User: The target is a BON domain-containing protein from Paraburkholderia.

Target sequence: MTASSAKTIKAYNRKLRRDVLQALAKSHQLDSQQTISVRVSGGAVTLTGWVSSADQVDKAGAIAQSVPGVKSVNNKIGVSIPR

Starting nanobody, numbered sequentially along the chain: QVQLVESVGGLVQPGDSLRLSCAASGPTFDDYGFAWFRQVPGKEREFVSHIFVSGYTVYADSVEGRFTISRDSAKRTVYLQMNTLAPEDTAAYYCAAISRYNTNIYKPEAADSWGQGTLVTVSS

In silico complex, binder last:
């Protein structure tokens, strides 16, 4: 892997992370107060954070999987019951 | 391993409804999400709908609002209610079992098991 190839991969990962974050933020199916973090490496997306219910975990995963360029989603979001 | 058997499809007119069912056998029904895909000759299988273990559902844009996927754990059966059918919906329909740990539900490669397919023809 050349230095030019590494720079291109880093830029690709940053763009993909932004696209996933944007898709999650624009979705009306997610609670607007959800805390979801996105990490990207080589088309592999990892989701972490907390949501209010199990179906919200699946919603976030489905949204992330639908973003062009995402090859896989490791969904590590937990469920936290609101007070 | 989950084994899947689809109901008989049919020949219908535009605007008609049809309900497909997919009986799942095996001890692990509740460990799987389920999907419907469809295929027109000469094309790859395309995503139609998915129902997660949680009950959350997603649909392809082309069928959203017309098709409804559901699951019944007691009957170990997955359904696809297809309303307002159009000639563009003519295809072989396949049910698929997809592990709850799968990382991309929109692609045919996600399926652990497939039904044998059932033909739905909407006359033109």
């Amino acid at each position: 892997m050349t230095a030019s190839s590494a720079k291109t991969i880093k830029a690709y990962n940053r763009k993909l992370r932004r696209d996933v974050l944007q898709a999650l933020a624009k979705s009306h199916q997610l609670d607007s107060q959800q805390t979801i973090s996105v990490r990207v490496s080589g088309g592999a997306v990892t989701l972490t954070g907390w949501v209010s219910s199990a179906d919200q975990v699946d919603k976030a995963g489905a949204i992330a999987q639908s973003v062009p360029g995402v090859k896989s989603v490791n969904n590590k979001i937990g469920v936290s019951i609101p007070r | 391993q989950v084994q899947l058997v689809e109901s008989v499809g049919g020949l219908v007119q535009p605007g008609d409804s049809l309900r497909l069912s997919c009986a799942a056998s095996g001890p692990t029904f509740d460990d799987y999400g389920f999907a419907w895909f469809r295929q027109v000759p000469g094309k790859e299988r395309e995503f139609v709908s998915h129902i997660f273990v949680s009950g959350y559902t997603v649909y392809a844009d082309s069928v959203e609002g017309r098709f409804t996927i559901s699951r019944d754990s007691a009957k170990r059966t997955v359904y696809l209610q297809m309303n307002t059918l159009a000639p563009e919906d003519t295809a072989a329909y396949y049910c698929a079992a997809i592990s709850r740990y799968n990382t991309n539900i929109y692609k045919p490669e996600a399926a652990d098991s497939w039904g044998q397919g059932t033909l739905v023809t909407v006359s033109s």

Structures and outcomes here are all computed rather than measured, with each effect coming from a comparison of predicted interfaces.

The first candidate is Y106R. The binder's Tyr106, in CDR3, hydrogen-bonds to the backbone of target Ala62 and rests against Gln65 and Ser66. How does it fare?

Expert: It scores below the parent, here the starting design, and cannot be placed reliably on the target. A flexible, charged arginine is probably a poor substitute for a flat ring lying against this helix.

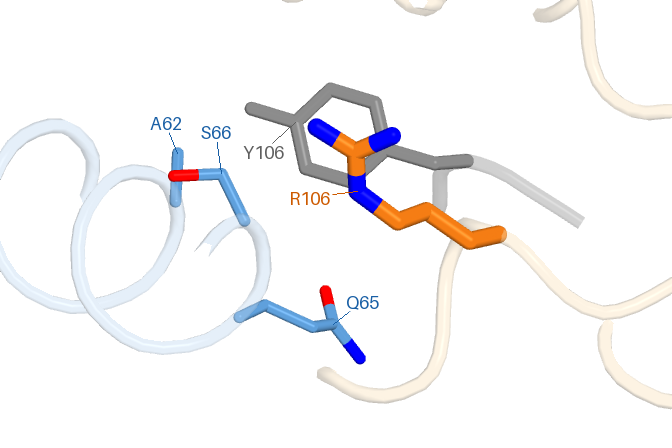
Y106R beside target Ala62, Gln65 and Ser66, with the old side chain in gray, the new one in orange and target residues in blue. Throughout, dashed lines are the polar contacts of just the one model drawn; only those that persist from model to model count as bonds in the text.

User: What about S54L, Y56L and Y106W together? In CDR2, Ser54 hydrogen-bonds to target Asp58 and touches Ala54 and Asp55. Tyr56 hydrogen-bonds to target Gln29 and lies against it, Asp58 and Lys59, while Tyr106 meets the helix as before.

Expert: This candidate also scores below the parent, with no dependable binding mode. All three changes remove hydrogen-bonding hydroxyls, and leucines may be unwelcome beside charged target residues, but their effects cannot be separated.

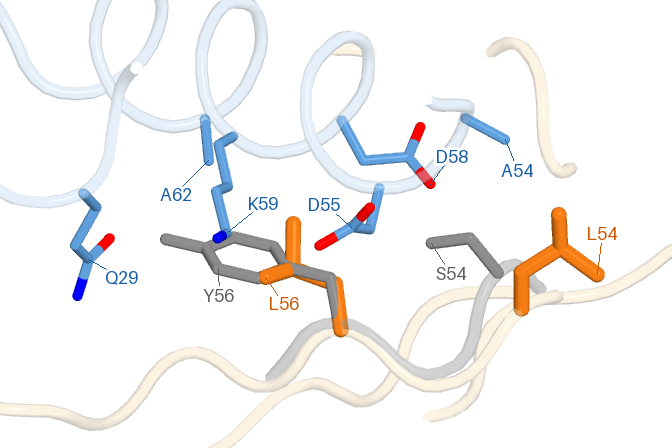
S54L and Y56L overlaid on the parent's pose, near target Gln29, Ala54, Asp55, Asp58 and Lys59.

User: And F52Y? Phe52, in CDR2, sits against Asp58 and Ala62 of the target helix.

Expert: The score drops below the parent's, and the placement becomes uncertain. Tyrosine adds only a hydroxyl, so this spot may lack room or a partner for a polar tip.

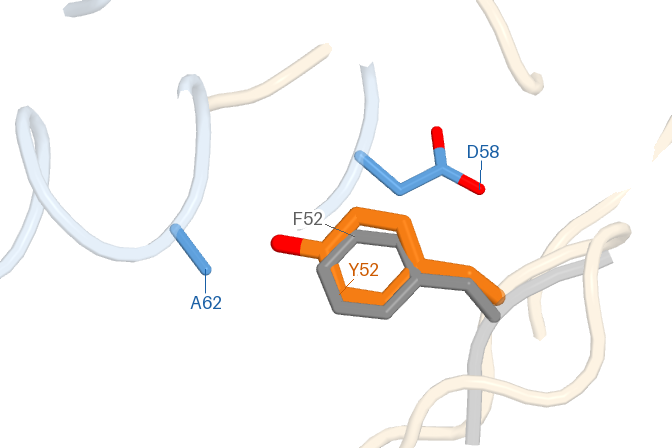
F52Y next to target Asp58 and Ala62.

User: Next come F52R, N104Y and Y106Q. Phe52 and Tyr106 both contact target Ala62, while Asn104 in CDR3 only grazes target Gln65, Val70 and Lys71.

Expert: The combination lands below the parent and has no trustworthy pose. Arginine could in principle pair with target Asp58, but nothing supports that here. Losing both rings from the helix is a plausible cost, though Tyr104 may contribute.

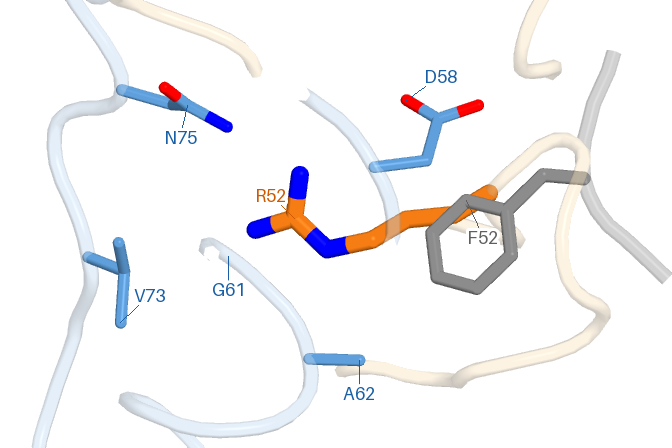
F52R among target Asp58, Gly61, Ala62, Val73 and Asn75.

User: How about F52W, S54A and T103N? Phe52 and Ser54 both meet target Asp58. Thr103, in CDR3, touches Ser72 and Val73 on a target strand and pairs backbone to backbone with Val73.

Expert: It scores below the parent, so the starting design stays. With the complex poorly defined, I can only suggest causes: tryptophan may be too bulky, and alanine cannot make serine's hydrogen bond. Asparagine keeps the backbone groups that pair with the strand, so its role is unclear.

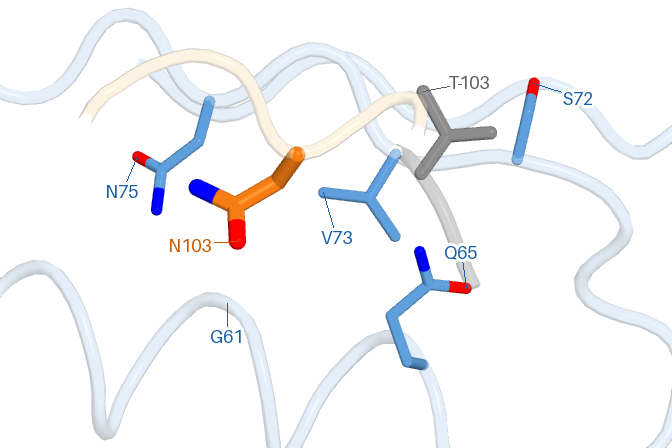
T103N with target Gln65, Ser72, Val73 and Asn75.

User: What do I98V, N102G and I105V do in CDR3? Ile98 has no lasting target contact, Asn102 brushes target Gln65, and Ile105 hydrogen-bonds to Gln65 through its backbone.

Expert: They score far above the parent, and all three are carried forward. Val98 still makes no consistent contact, while Gly102 lightly meets target Ser72, Val73 and Asn74. Val105 keeps the backbone bond and now also nestles against Gln65. The binder's Asn104 settles against Gln65 and bonds to its backbone, although Thr103 loses its packing against Val73.

Smaller side chains and glycine's flexibility may let the loop seat better between the target's helix and strand. No single change can be given the credit.

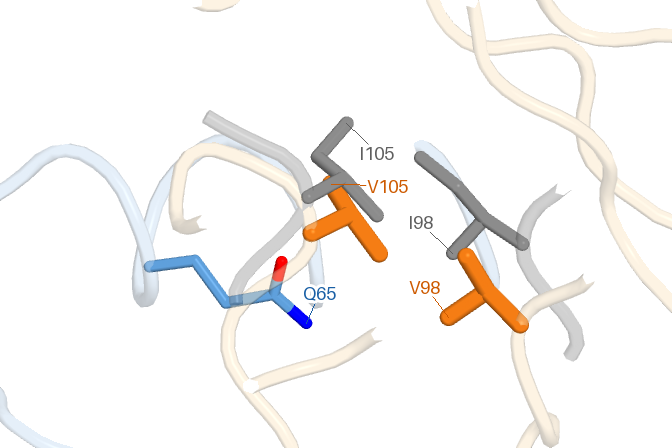
I105V and I98V, shown with target Gln65.

User: On this new parent, what about F52Y, Y56R and Y106F? Phe52 touches target Asp58 and Ala62. Tyr56 bonds to Gln29 and leans on Asp58 and Lys59, and Tyr106 still bonds to the Ala62 backbone.

Expert: The candidate falls far below the parent, without a credible pose. F52Y has already scored lower alone. In addition, Arg56 could be repelled by target Lys59, and Phe106 lacks the hydroxyl for the hydrogen bond.

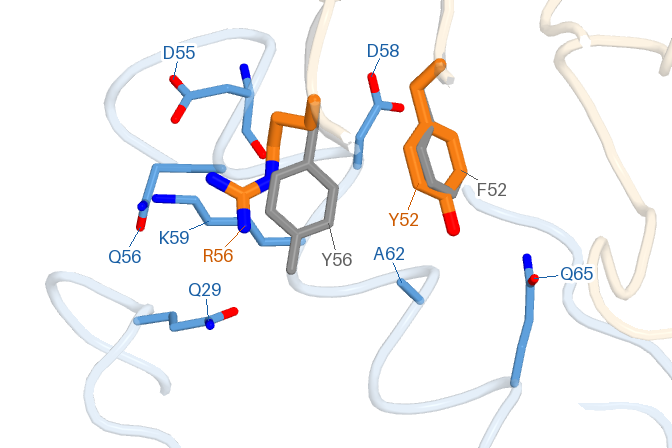
Y56R and F52Y superimposed on the parent's pose, with target Gln29, Asp55, Asp58, Lys59 and Ala62.

User: And V53K, G102Y and V105P? Val53 in CDR2 skims target Asp58, Gly102 lightly touches the strand from Ser72 to Asn74, and Val105 lies against Gln65 and bonds to it through its backbone.

Expert: These score far below the parent, and the docking is unresolved. Proline has no backbone NH to donate and stiffens the loop, while tyrosine may crowd the strand. Either could matter, and the lysine's share is unknown.

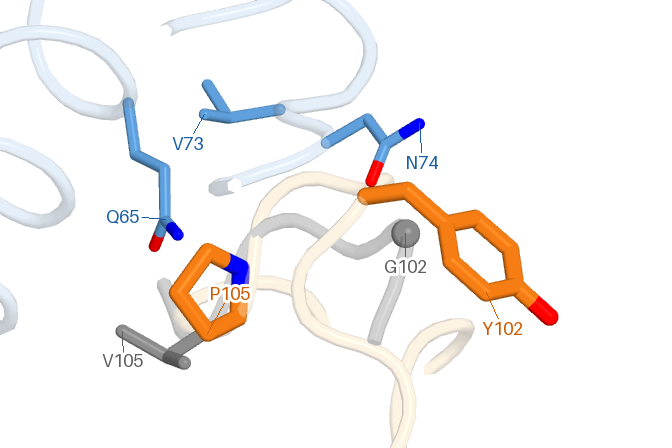
G102Y and V105P laid onto the parent's pose, near target Gln65, Val73 and Asn74.

User: What happens with F52L alone, where the ring covers target Asp58 and Ala62?

Expert: The score sinks far below the parent's, with no reliable placement. Leucine is hydrophobic too, which suggests that this position needs phenylalanine's size and flat shape as well as its nonpolar character.

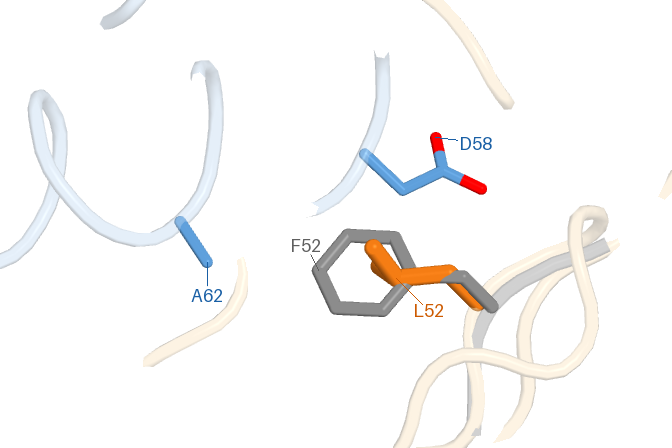
F52L overlaid on the parent's pose, beside target Asp58 and Ala62.

User: Consider Y56N, N104S and Y106S. Tyr56 contacts target Gln29, Asp58 and Lys59, and Tyr106 contacts Ala62, Gln65 and Ser66. Asn104 rests on Gln65 and hydrogen-bonds to the backbones of Gln65 and Val70.

Expert: Together they come in far below the parent, leaving the binding mode uncertain. The replacements are all polar but smaller, so they probably cover less of the helix and may not reach the old partners.

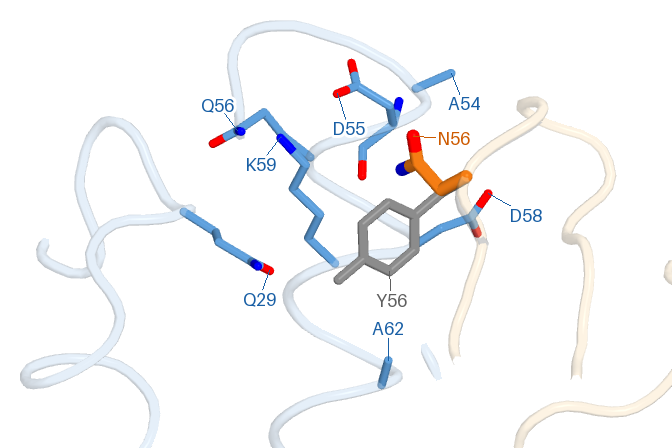
Y56N superimposed on the parent's pose, among target Gln29, Asp55, Asp58 and Lys59.

User: What about Y101N? Tyr101 in CDR3 makes no consistent contact with the target.

Expert: It scores far above the parent and is carried forward. Asn101 fits against target Asn74 and Asn75, hydrogen-bonding to Asn74 and to the backbone of Asn75. A compact amide can both donate and accept hydrogen bonds, which likely suits this polar strand better than a large ring. Because the change comes alone, the gain belongs to it.

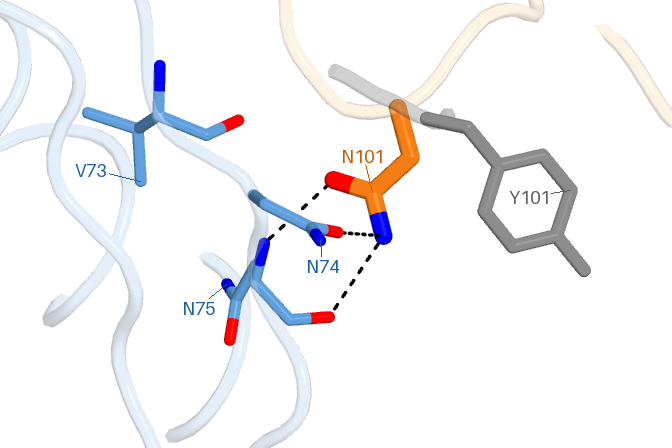
Y101N alongside target Val73, Asn74 and Asn75.

User: And N104Q? Asn104 lies against target Gln65 and bonds to the backbones of Gln65 and Val70.

Expert: That puts the candidate far below the parent. Gln104 keeps the Gln65 contacts but loses the bond to Val70. The binder's Asn101 also loses its hydrogen bonds to target Asn74 and Asn75 and its packing against Asn74. The extra methylene seems to shift the loop, with effects several residues away.

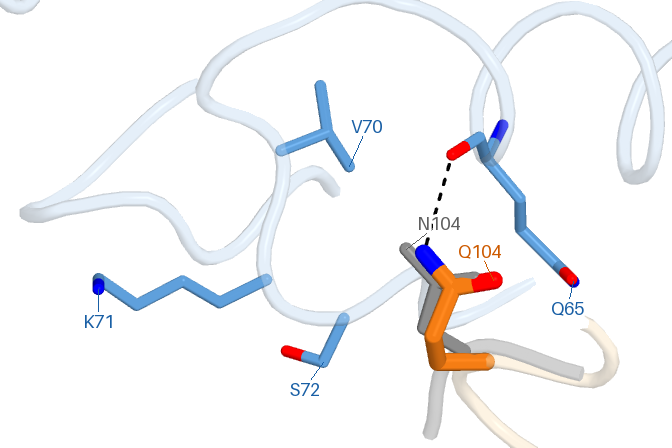
N104Q with target Gln65, Val70, Lys71 and Ser72.

User: How does K107Y do? Lys107 in CDR3 only brushes Val70 and Lys71 in a target loop.

Expert: It scores about level with the parent and is not kept. Tyr107 just grazes target Val70. The position appears too peripheral for either a charge or a ring to matter much.

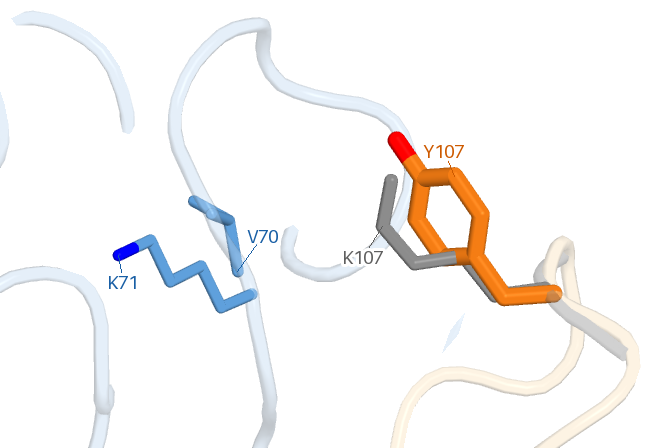
K107Y near target Val70 and Lys71.

User: What about V58I? The binder's Val58, in CDR2, makes only faint contact with target Ala62.

Expert: The score is essentially unchanged, and the parent keeps its valine. Ile58 reaches far enough to press against target Ala62, but the binder's Tyr106 loses its hydrogen bond to that residue's backbone. The gain and loss may cancel.

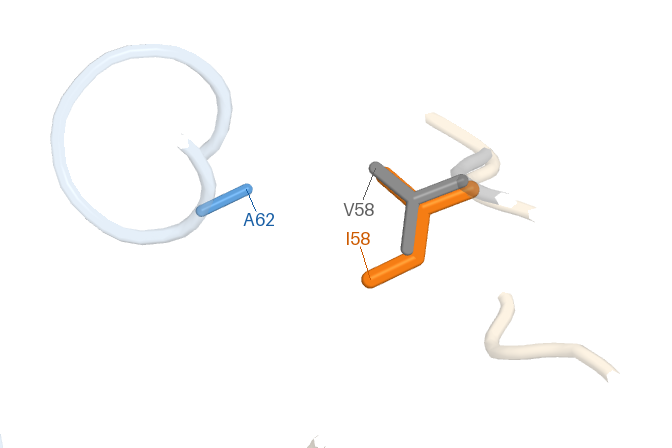
V58I beside target Ala62.

User: Take Y56R, N101G and Y106I. Tyr56 now rests on target Asp55, Asp58 and Lys59. Asn101 bonds to Asn74 and Asn75, and Tyr106 bonds to the Ala62 backbone beside Gln65 and Ser66.

Expert: This set scores far below the parent and yields no convincing pose. Glycine removes the amide that engages the strand, and both tyrosine rings leave the helix. The losses probably add up, though none is isolated here.

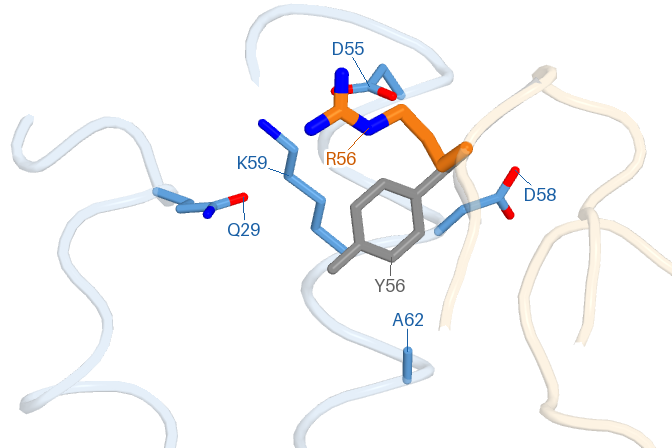
Y56R laid onto the parent's pose, near target Gln29, Asp55, Asp58 and Lys59.

User: And F52Y alone on the current parent, where Phe52 still lies against target Asp58 and Ala62?

Expert: It scores far below the parent. This time the pose is defined, and Tyr52 touches the same residues, so the contacts do not explain the drop. Burying an unpaired hydroxyl is one possible cost, consistent with the earlier F52Y result.

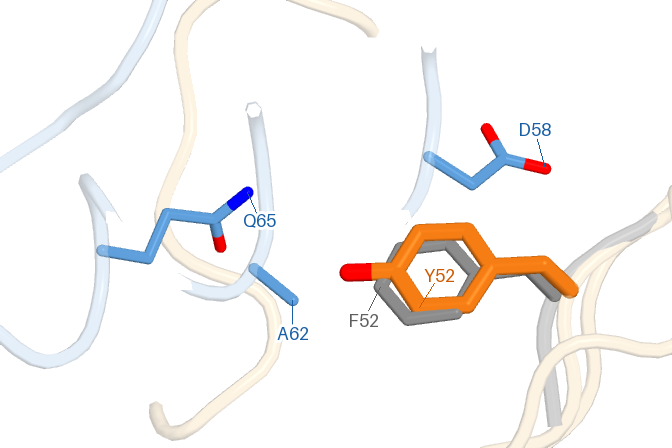
F52Y with target Asp58, Ala62 and Gln65.

User: Which design is best overall?

Expert: The one carrying I98V, Y101N, N102G and I105V, all in CDR3. It scores far above the start, though its predicted interface is only moderately confident and real binding is unknown.

Its sequence is: QVQLVESVGGLVQPGDSLRLSCAASGPTFDDYGFAWFRQVPGKEREFVSHIFVSGYTVYADSVEGRFTISRDSAKRTVYLQMNTLAPEDTAAYYCAAVSRNGTNVYKPEAADSWGQGTLVTVSS

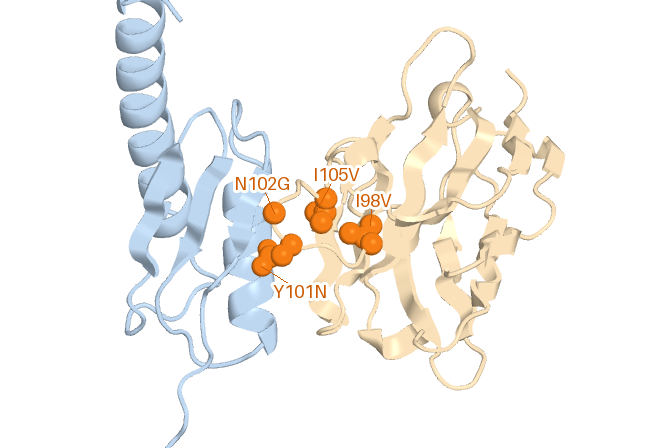
The final complex, with the target in pale blue, the binder in pale orange and side chains that differ from the start as orange spheres.

User: What does this target want from a binder?

Expert: The predictions favor aromatic rings along the target helix and small residues along its strand. At the helix, the binder's Phe52 covers target Asp58 and Ala62, and neither tyrosine nor leucine replaces it well. Ser54 bonds to target Asp58, Tyr56 lies over Asp55, Asp58 and Lys59, and Tyr106 meets Ala62, Gln65 and Ser66. The case for Ser54 and Tyr56 is less direct, since they change only in combinations.

At the strand, the predictions favor a short amide at binder position 101, facing target Asn74 and Asn75, with the backbones of Gly102 and Thr103 bonding to Val73. Asn104 has the length to bridge the target's Gln65 and Val70 backbones, and Val105 holds Gln65 through packing and a backbone bond.

Binder positions 58 and 107 tolerate the changes tried without gain. The predictions argue against replacing Phe52, putting arginine at 106 or lengthening Asn104, and, less directly, against stripping the tyrosines from the helix or putting bulk at 102 and proline at 105.